Designing a nanobody against a putative sensory transduction regulator

The target is a putative bacterial sensory transduction regulator from Corynebacterium, and the sequence used here may be just one domain of it. The site combines helices with neighboring loops and strands, and presents both acidic and hydrophobic side chains.

Target sequence: MNLERLKKILEAEDTDHVTHGPDTLKLPAETASLFITIDHESKLLRFKSQWTWIGLKPKKKAKLRRRVHTLNYDGWLSGCFTDVTRPDEISVYTTYDWPIDIEFTDEQISDMLLYVFQCCLEIQQTLEKKFPNYIREQS

Starting nanobody (VHH) sequence: QVQLQESGGGLVQAGGSLRLSCKASGIPVSSFTMTWYRQAPGKERELVALIGIFGRTETVDSVKGRFTISRDNVQNTVYLEMNNLKPEDTAVYYCNAERRLRGLDYWGQGTQVTVSS

Co-folded model of the target and the binder:
């Protein structure tokens, strides 16, 4: 697995991508940006999307945390987490780690990319209904 | 069995609008590159607009600003919103679903659009 192989798979399916660091691609999309990192040391393909809210009132923050918890509890394929490193911010991010220590075909990788993207999109759409004013993760 | 069913075509006056629909069964539209093509009599089939599996849209220059492609994953339907129609837009419009790395390629039967002057 390497970045050039991943780029070729995306290009074969008419998908835009931007190099976002030495082992990371960004898939800019209308509804979600997905970051894909090849972690050679851990032998993982790592997926991340992130949304940030600024200035949510404490009751809304609590509702968001509870909703994220129920998304994880309900057995979604992508992990969904909150991050509270700043007092006026709350971030929700999705993560998924795919082992790459066994060989996969380009077809299998394409299917996995689609699965992860669809899960991230479903989480985003679910959250947008109740929490619409977010800032998408940017470079 | 995969089926793509186009609808919404018809006869319309120049300057008018139509909305084409492509209802899919047997596949989710969210998992395919969905493309609208058109073919006028005596001409080659041409791409009009597409929406990719990761949501990228593209339209051909001749219809840019007038036509918009969209996708409703709940209704499993792809749309082509056509505005400011011109007689040269007269054609049979086809819906296509494709996954190139899997070698999957499905077509609808087409719907006629006729724009009168």
């Amino acid at each position: 697995m390497n970045l050039e192989r991943l780029k070729k798979i995306l290009e074969a399916e008419d998908t835009d991508h931007v190099t976002h660091g030495p082992d990371t691609l960004k898939l800019p999309a209308e509804t979600a940006s997905l970051f894909i990192t090849i972690d050679h040391e851990s032998k993982l393909l790592r997926f991340k999307s992130q949304w940030t809210w600024i200035g949510l009132k404490p009751k809304k923050k609590a509702k968001l945390r509870r909703r994220v918890h129920t998304l994880n509890y309900d057995g979604w394929l992508s992990g969904c987490f909150t991050d509270v490193t700043r007092p006026d911010e709350i971030s929700v991010y999705t993560t998924y780690d795919w082992p790459i220590d066994i060989e996969f075909t380009d077809e299998q990788i394409s299917d996995m990319l689609l699965y992860v993207f669809q899960c991230c999109l479903e989480i985003q759409q679910t959250l947008e209904k109740k929490f619409p004013n977010y800032i998408r993760e940017q470079s | 069995q995969v089926q793509l069913q186009e609808s919404g075509g018809g006869l319309v006056q120049a300057g008018g609008s139509l909305r084409l629909s492509c209802k899919a069964s047997g596949i989710p539209v969210s998992s395919f590159t969905m493309t609208w093509y058109r073919q006028a009599p005596g001409k080659e089939r041409e791409l009009v607009a597409l929406i990719g599996i990761f949501g990228r849209t593209e339209t051909v220059d001749s219809v840019k600003g007038r036509f918009t492609i969209s996708r409703d994953n709940v209704q499993n339907t792809v749309y082509l919103e056509m505005n400011n129609l011109k007689p040269e837009d007269t054609a049979v419009y086809y819906c296509n679903a494709e996954r190139r790395l899997r070698g999957l390629d499905y077509w609808g039967q087409g719907t006629q659009v006729t724009v009168s002057s």

Every structure and outcome here comes from computation, and no affinity has been measured. Residues are numbered sequentially along each chain, without an antibody numbering scheme.

In the starting model, Ser30 and Ser31 of the nanobody's CDR1 loop hydrogen-bond to target Gln118. CDR2 sets Ile53 and Phe54 against a largely hydrophobic patch, while the arginine-rich CDR3 meets target Glu13, Asp14 and Asp111. Each design mutates the best nanobody so far, called the parent sequence, and is compared with it.

1. With Ile53 to Phe and Phe54 to Arg introduced in CDR2, predicted affinity holds about steady. Phe53 keeps the isoleucine's contacts with target Glu13 and Leu114 and adds Thr15 and Phe117. Arg54 gives up the ring's packing against target Thr15, Leu113 and Leu114, but still lies against Leu27 and Phe117 and hydrogen-bonds to the backbone of Leu27 and Ala32. Gains and losses plausibly cancel, and the parent sequence is unchanged.

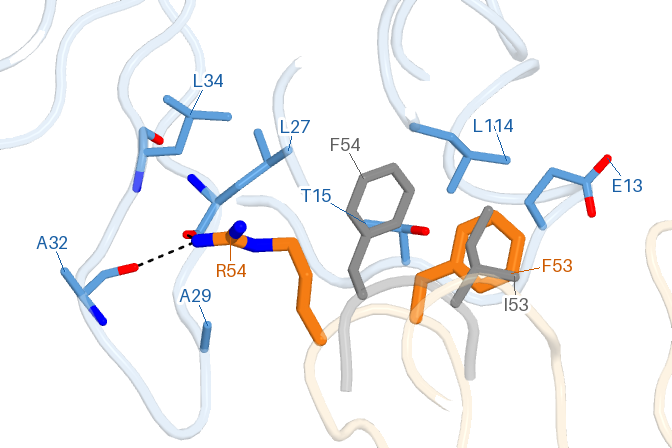
Ile53 to Phe and Phe54 to Arg, with old side chains in gray, new ones in orange, and target residues including Glu13, Leu27, Ala32 and Leu114 in blue. Dashes in these pictures mark polar contacts in a single prediction; the text follows the consensus of the predictions, so the two can differ.

2. The binder is modified through Arg99 to Tyr and Arg102 to Leu in CDR3, and its predicted affinity falls. In the parent sequence, both arginines form salt bridges with target Asp111, and Arg99 also pairs with target Glu13. The variant cannot be placed reliably, so its contacts are unknown, but removing positive charge from an acidic surface is a likely cause. Neither mutation is kept.

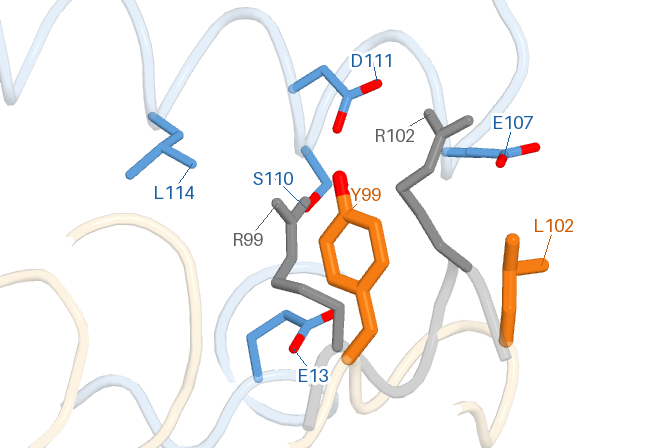
Arg99 to Tyr and Arg102 to Leu, overlaid on the parent's pose beside target Glu13, Glu107 and Asp111.

3. The predicted effect of Phe54 to Trp and Gly55 to Tyr on binding is favorable. At this CDR2 site, the larger indole trades target Leu113 and Leu114 for Ala29, Leu34, Cys120 and Leu121, and the residue gains hydrogen bonds to the backbone of target Leu27 and Pro28. Where Gly55 only grazes target Glu30, Tyr55 packs against Ala29, Glu30 and Leu121 and hydrogen-bonds to Gln124. Either mutation may help by covering more of the patch, and both enter the parent sequence.

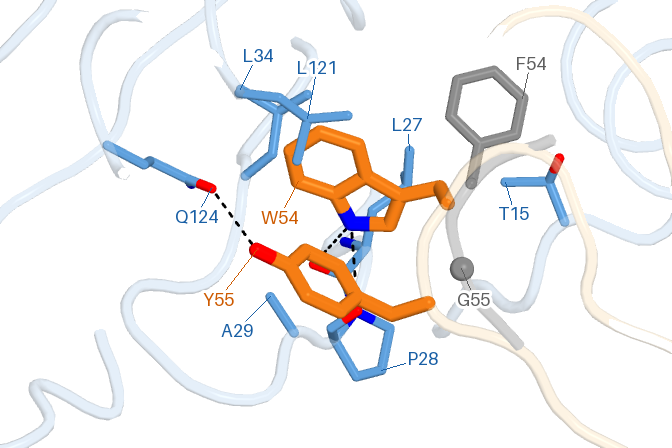
Phe54 to Trp and Gly55 to Tyr, with target Leu27, Pro28, Leu34, Leu121 and Gln124.

4. With Ile53 to Lys in CDR2 and Arg102 to Met in CDR3, predicted affinity falls sharply. Ile53 normally rests on target Leu114 and Phe117, an unwelcoming place for a charge, and methionine cannot reproduce the salt bridge from Arg102 to target Asp111. Both explanations are inferences, since the variant has no dependable pose. The parent sequence stands.

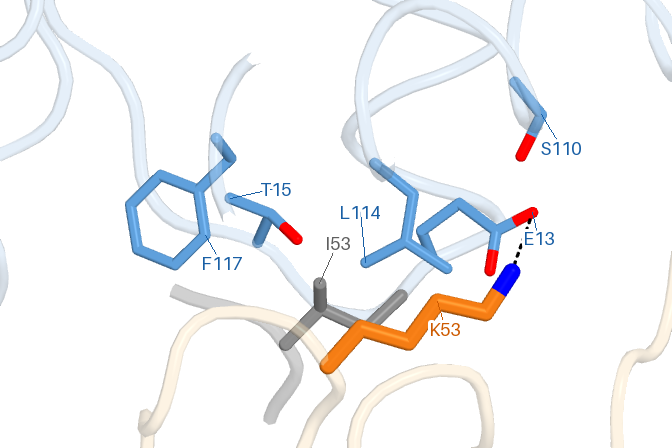
Ile53 to Lys, with target Glu13, Leu114 and Phe117.

5. The next design carries Ile53 to Ser and Trp54 to Gly, and its expected affinity drops steeply. The original CDR2 pair covers much of the target's hydrophobic patch, including Leu27, Leu34, Leu114 and Phe117. No trustworthy model of the new complex emerges, but such small residues would presumably leave that surface bare. The design is set aside.

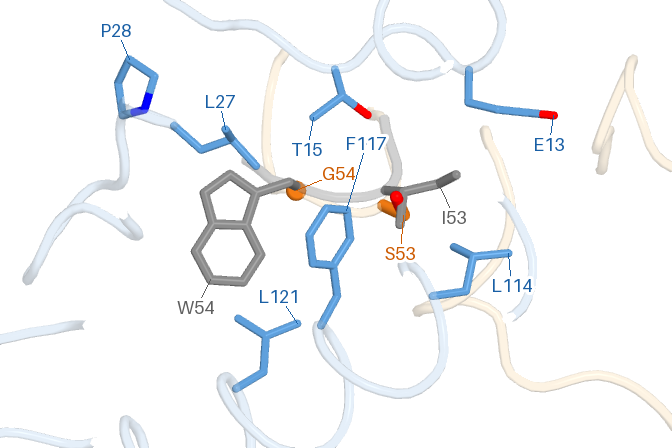
Ile53 to Ser and Trp54 to Gly, overlaid on the parent's pose beside target Leu27, Leu114 and Phe117.

6. The modelled effect of Pro28 to Glu in CDR1 and Arg99 to Thr in CDR3 is strongly detrimental. Binder position 28 makes no lasting contact before or after. Thr99 still hydrogen-bonds to target Glu13, but lacks the arginine's salt bridges to Glu13 and Asp111 and its hydrogen bond to Ser110. That loss is the visible explanation, although replacing a proline could also alter CDR1. Both mutations are dropped.

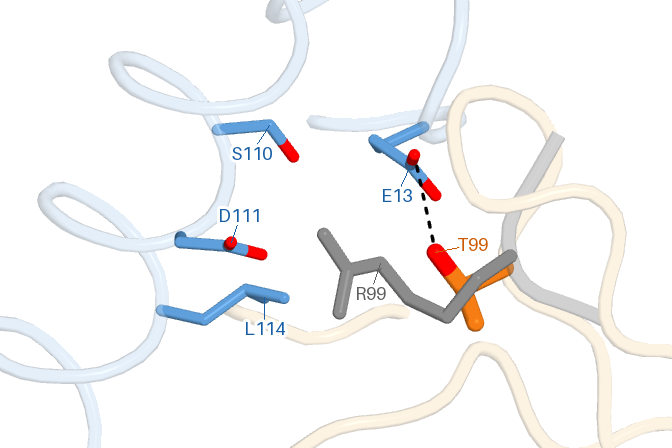
Arg99 to Thr, with target Glu13, Ser110 and Asp111.

7. With Ser30 to Thr in CDR1 and Trp54 to Val in CDR2, computed affinity falls a long way. The variant's placement is uncertain, so we reason from the parent sequence, which is retained. Threonine could in principle preserve the serine's hydrogen bond to target Gln118. Valine is the likelier problem, being too short to span target Leu27, Leu34 and Cys120 as tryptophan does.

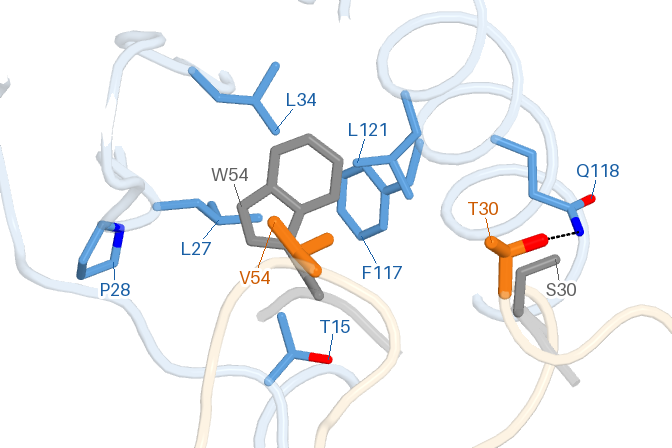
Ser30 to Thr and Trp54 to Val, with target Leu27, Leu34, Phe117 and Gln118.

8. The binder is altered through Arg56 to Gln in CDR2 and Arg99 to Ile and Leu101 to Glu in CDR3, and its predicted affinity falls greatly. The arginines supply salt bridges to target Asp16, Glu13 and Asp111, while the leucine lies against Ile9, Ala12, Glu13 and Ser110. The new contacts cannot be established, but removing positive charges and adding a negative one probably suits this acidic site poorly. Nothing is carried forward.

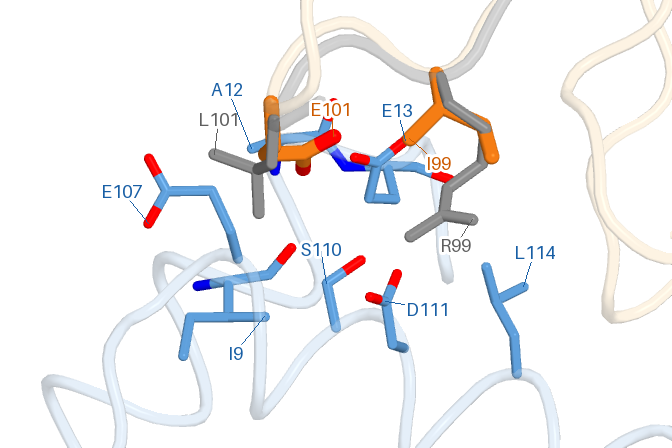
Arg99 to Ile and Leu101 to Glu, overlaid on the parent's pose beside target Ile9, Glu13 and Asp111.

9. The predicted effect of Ser31 to Asn, Arg56 to Asn and Glu98 to Arg, one in each CDR, is favorable. Asn31 packs against target Leu114 in place of the serine's hydrogen bond to Gln118. Asn56 gives up the salt bridge to target Asp16 but stays against that residue and hydrogen-bonds to the backbone of Asp14. Binder position 98 only brushes target Glu13 in either form, though its charge reversal may suit the acidic surroundings. Binder Thr33 also gains a hydrogen bond to the backbone of target Glu13, while a few contacts elsewhere lapse. The credit cannot be divided, and all three mutations join the parent sequence.

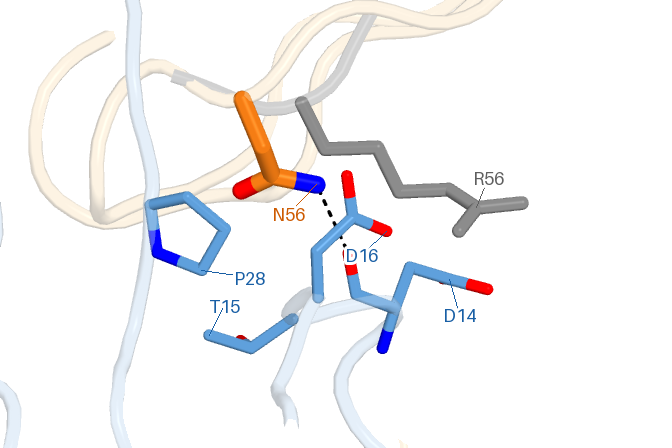
Arg56 to Asn, with target Asp14, Thr15 and Asp16.

10. With Ser30 to Asn in CDR1 and Tyr55 to Trp in CDR2, expected affinity stays about level. Binder residue 30 remains at the fringe of target Leu114 and Gln118, and either aromatic ring at position 55 rests on target Leu121. The larger ring appears to find nothing extra to hold, and the parent sequence stays as it is.

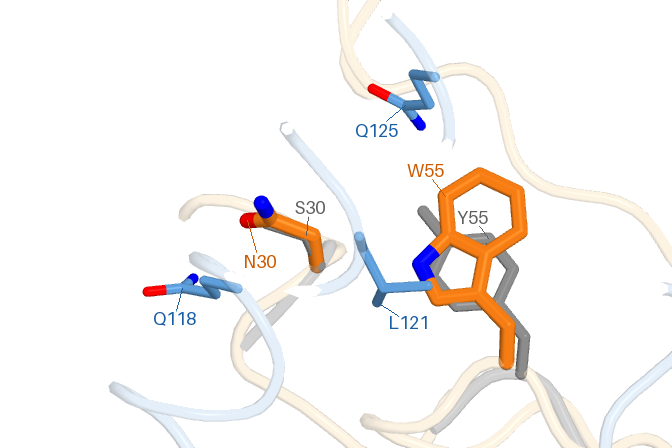
Ser30 to Asn and Tyr55 to Trp, with target Gln118, Leu121 and Gln125.

11. CDR2 is modified through Ile53 to Leu and Asn56 to Asp, and predicted affinity drops sharply. Leu53 keeps the contact with target Leu114 and adds Glu13. Asp56 loses the asparagine's hydrogen bond to the backbone of target Asp14 and hardly engages that loop, while binder Arg100 loses its bond to the backbone of target Ala12. Repulsion between the new carboxylate and target Asp14 and Asp16 is a reasonable explanation. This design is not adopted.

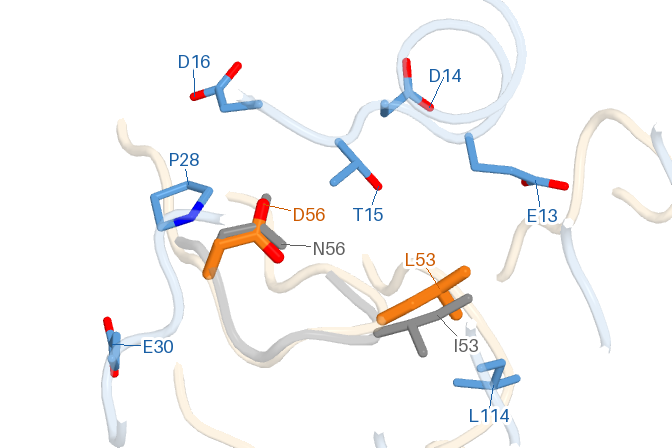
Ile53 to Leu and Asn56 to Asp, with target Glu13, Asp14, Asp16 and Leu114.

12. The computed effect of Thr33 to Arg in CDR1 and Arg99 to Ile in CDR3 is severely detrimental. In the parent sequence, Thr33 fits against target Asp14 and bonds to the backbone of Glu13, while Arg99 engages target Ser110 and Asp111. Without a reliable pose, we can only suggest that arginine is too bulky at position 33, or fails to replace the charge lost at 99. Neither mutation is kept.

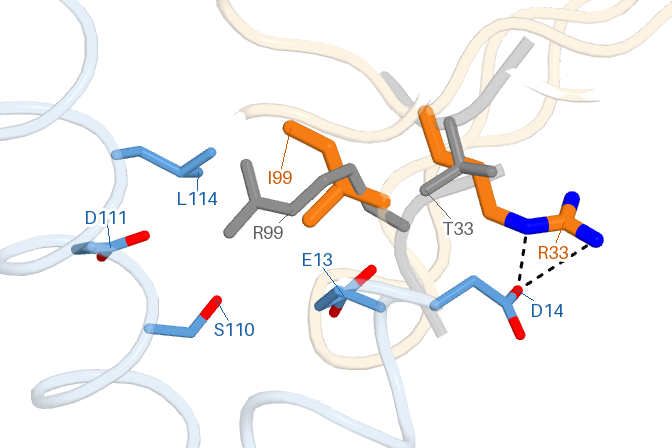
Thr33 to Arg and Arg99 to Ile, with target Glu13, Asp14, Ser110 and Asp111.

13. With Tyr55 to Met in CDR2 and Arg100 to Val and Leu101 to Asp in CDR3, predicted affinity falls steeply. The variant's contacts are unresolved. Methionine replaces a ring that rests on target Leu121, valine cannot keep the arginine's salt bridge to target Asp14, and aspartate puts a negative charge where leucine meets target Ile9, Ala12 and Glu13. The CDR3 mutations look the more damaging, though none is tested alone. The parent sequence stands.

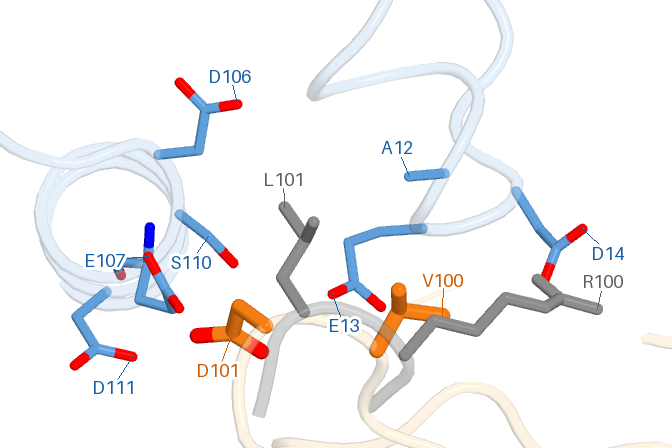
Arg100 to Val and Leu101 to Asp, overlaid on the parent's pose beside target Ala12, Glu13 and Asp14.

14. CDR2 receives Leu50 to Lys and Trp54 to Met, and the binder's modelled affinity falls. Lys50 keeps the leucine's contact with target Asp14 and adds a salt bridge to it. Met54, however, packs only against target Phe117, losing the tryptophan's contacts with Leu27, Leu34 and Cys120, including the backbone hydrogen bond to Leu27. That loss seems to outweigh the new charge pair, and both mutations are dropped.

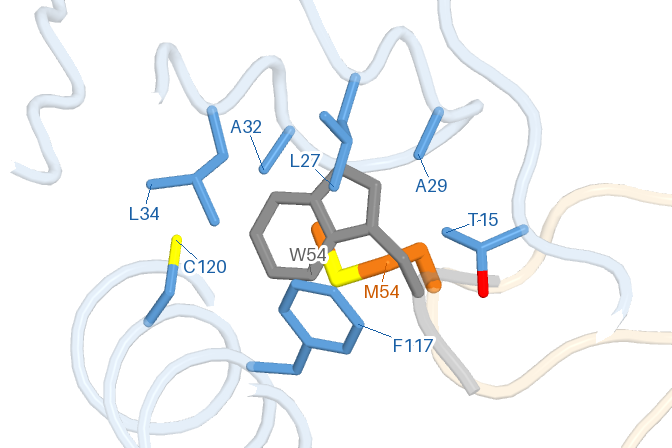
Trp54 to Met, with target Leu27, Leu34, Phe117 and Cys120.

15. The predicted effect of Ile53 to Leu and Glu58 to Lys, both in CDR2, is favorable. Leu53 reaches target Phe117 as well as Leu114. Lys58 makes no stable contact, but replacing the glutamate removes a negative charge close to target Asp16. Binder Trp54 also regains its hydrogen bond to the backbone of target Pro28. Better packing and reduced repulsion may both contribute, and this design becomes the parent sequence. Since design 11 also contains Leu53, its loss now points more firmly to Asp56.

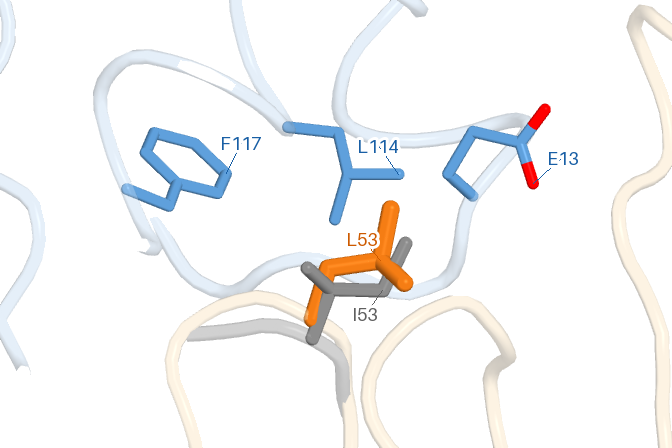
Ile53 to Leu, with target Glu13, Leu114 and Phe117.

16. With Thr33 to Tyr in CDR1 and Arg100 to Tyr in CDR3, expected affinity falls greatly. Thr33 and Arg100 hydrogen-bond to the target backbone at Glu13 and Ala12 respectively, and both meet target Asp14, the arginine through a salt bridge. The variant has no convincing pose, but bulky neutral rings probably disrupt this close polar fit. The design is discarded.

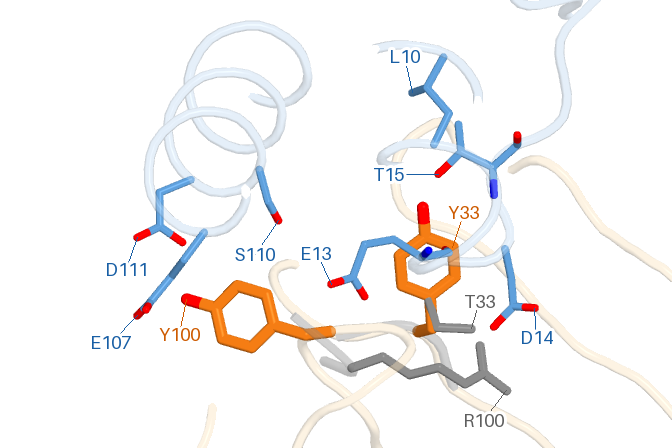
Thr33 to Tyr and Arg100 to Tyr, overlaid on the parent's pose beside target Glu13, Asp14 and Thr15.

17. CDR3 is modified through Arg98 to Lys and Leu101 to Ser, and predicted affinity falls. Lys98 keeps the positive charge and, like arginine, only skims target Glu13. Ser101 retains the main-chain hydrogen bond to target Glu13 and adds side-chain bonds to Glu13 and Ser110, but loses the leucine's packing, notably against Ile9 and Ala12. The added hydrogen bonds apparently do not repay the lost hydrophobic contact. The parent sequence is retained.

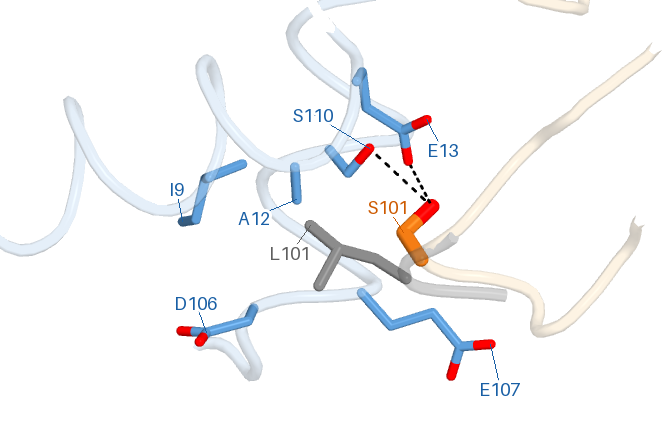
Leu101 to Ser, with target Ile9, Ala12, Glu13 and Ser110.

18. The computed effect of Asn31 to Arg in CDR1, with Trp54 to Phe and Lys58 to Asp in CDR2, is strongly detrimental. Arg31 stays against target Leu114 but loses the hydrogen bond to Gln118 that Asn31 makes in this parent sequence. Phe54 returns to its starting contacts, giving up target Leu34, Cys120 and Leu121 and the backbone bonds to Leu27 and Pro28. Asp58 has no steady partner, yet restores negative charge facing an acidic target. Each mutation could contribute, and none is kept.

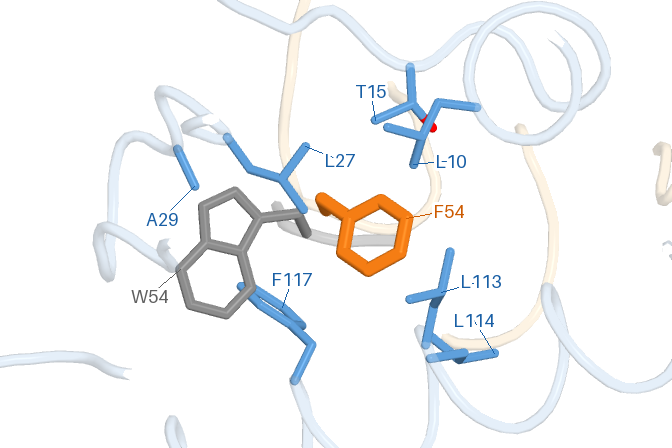
Trp54 to Phe, with target Thr15, Leu27, Leu113, Leu114 and Phe117.

The best sequence overall is design 15, which has a confidently modelled interface and is predicted to bind far better than the starting nanobody. It carries Ser31 to Asn, Ile53 to Leu, Phe54 to Trp, Gly55 to Tyr, Arg56 to Asn, Glu58 to Lys and Glu98 to Arg.

Final sequence: QVQLQESGGGLVQAGGSLRLSCKASGIPVSNFTMTWYRQAPGKERELVALIGLWYNTKTVDSVKGRFTISRDNVQNTVYLEMNNLKPEDTAVYYCNARRRLRGLDYWGQGTQVTVSS

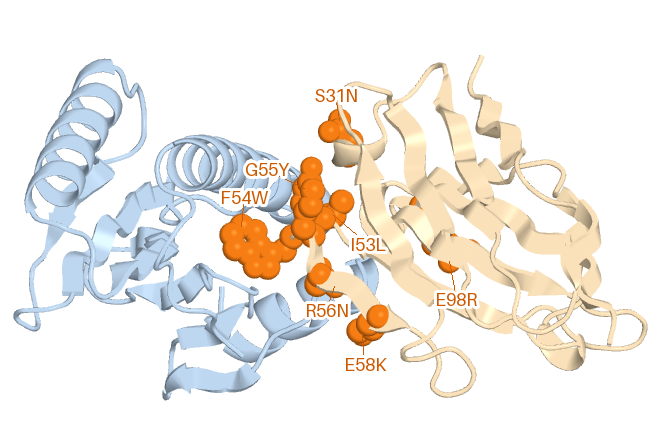
The whole final complex, with the target in pale blue, the binder in pale orange, and side chains that differ from the start as orange spheres.

What this target wants must be inferred from mutations made in combination. At its hydrophobic patch, the predictions favor a nonpolar residue such as leucine at binder position 53, tryptophan at 54, and an aromatic ring at 55, where tyrosine and tryptophan fare alike. Trp54 seems especially suitable because it joins broad packing with hydrogen bonding to the target backbone around Leu27.

At the acidic surface, the predictions favor keeping binder Arg99, Arg100 and Arg102 opposite target Glu13, Asp14, Glu107 and Asp111, with binder Leu101 covering target Ile9 and Ala12. Compact, neutral polar residues, as in binder Asn31, Thr33 and Asn56, supply further hydrogen bonds. The predictions argue against shrinking binder residue 54, placing polar or charged side chains at 53 or 101, crowding position 33, or stripping those CDR3 arginines. They also favor keeping acidic residues out of binder positions 56, 58 and 98, where even a side chain with little direct contact may feel the target's negative charge.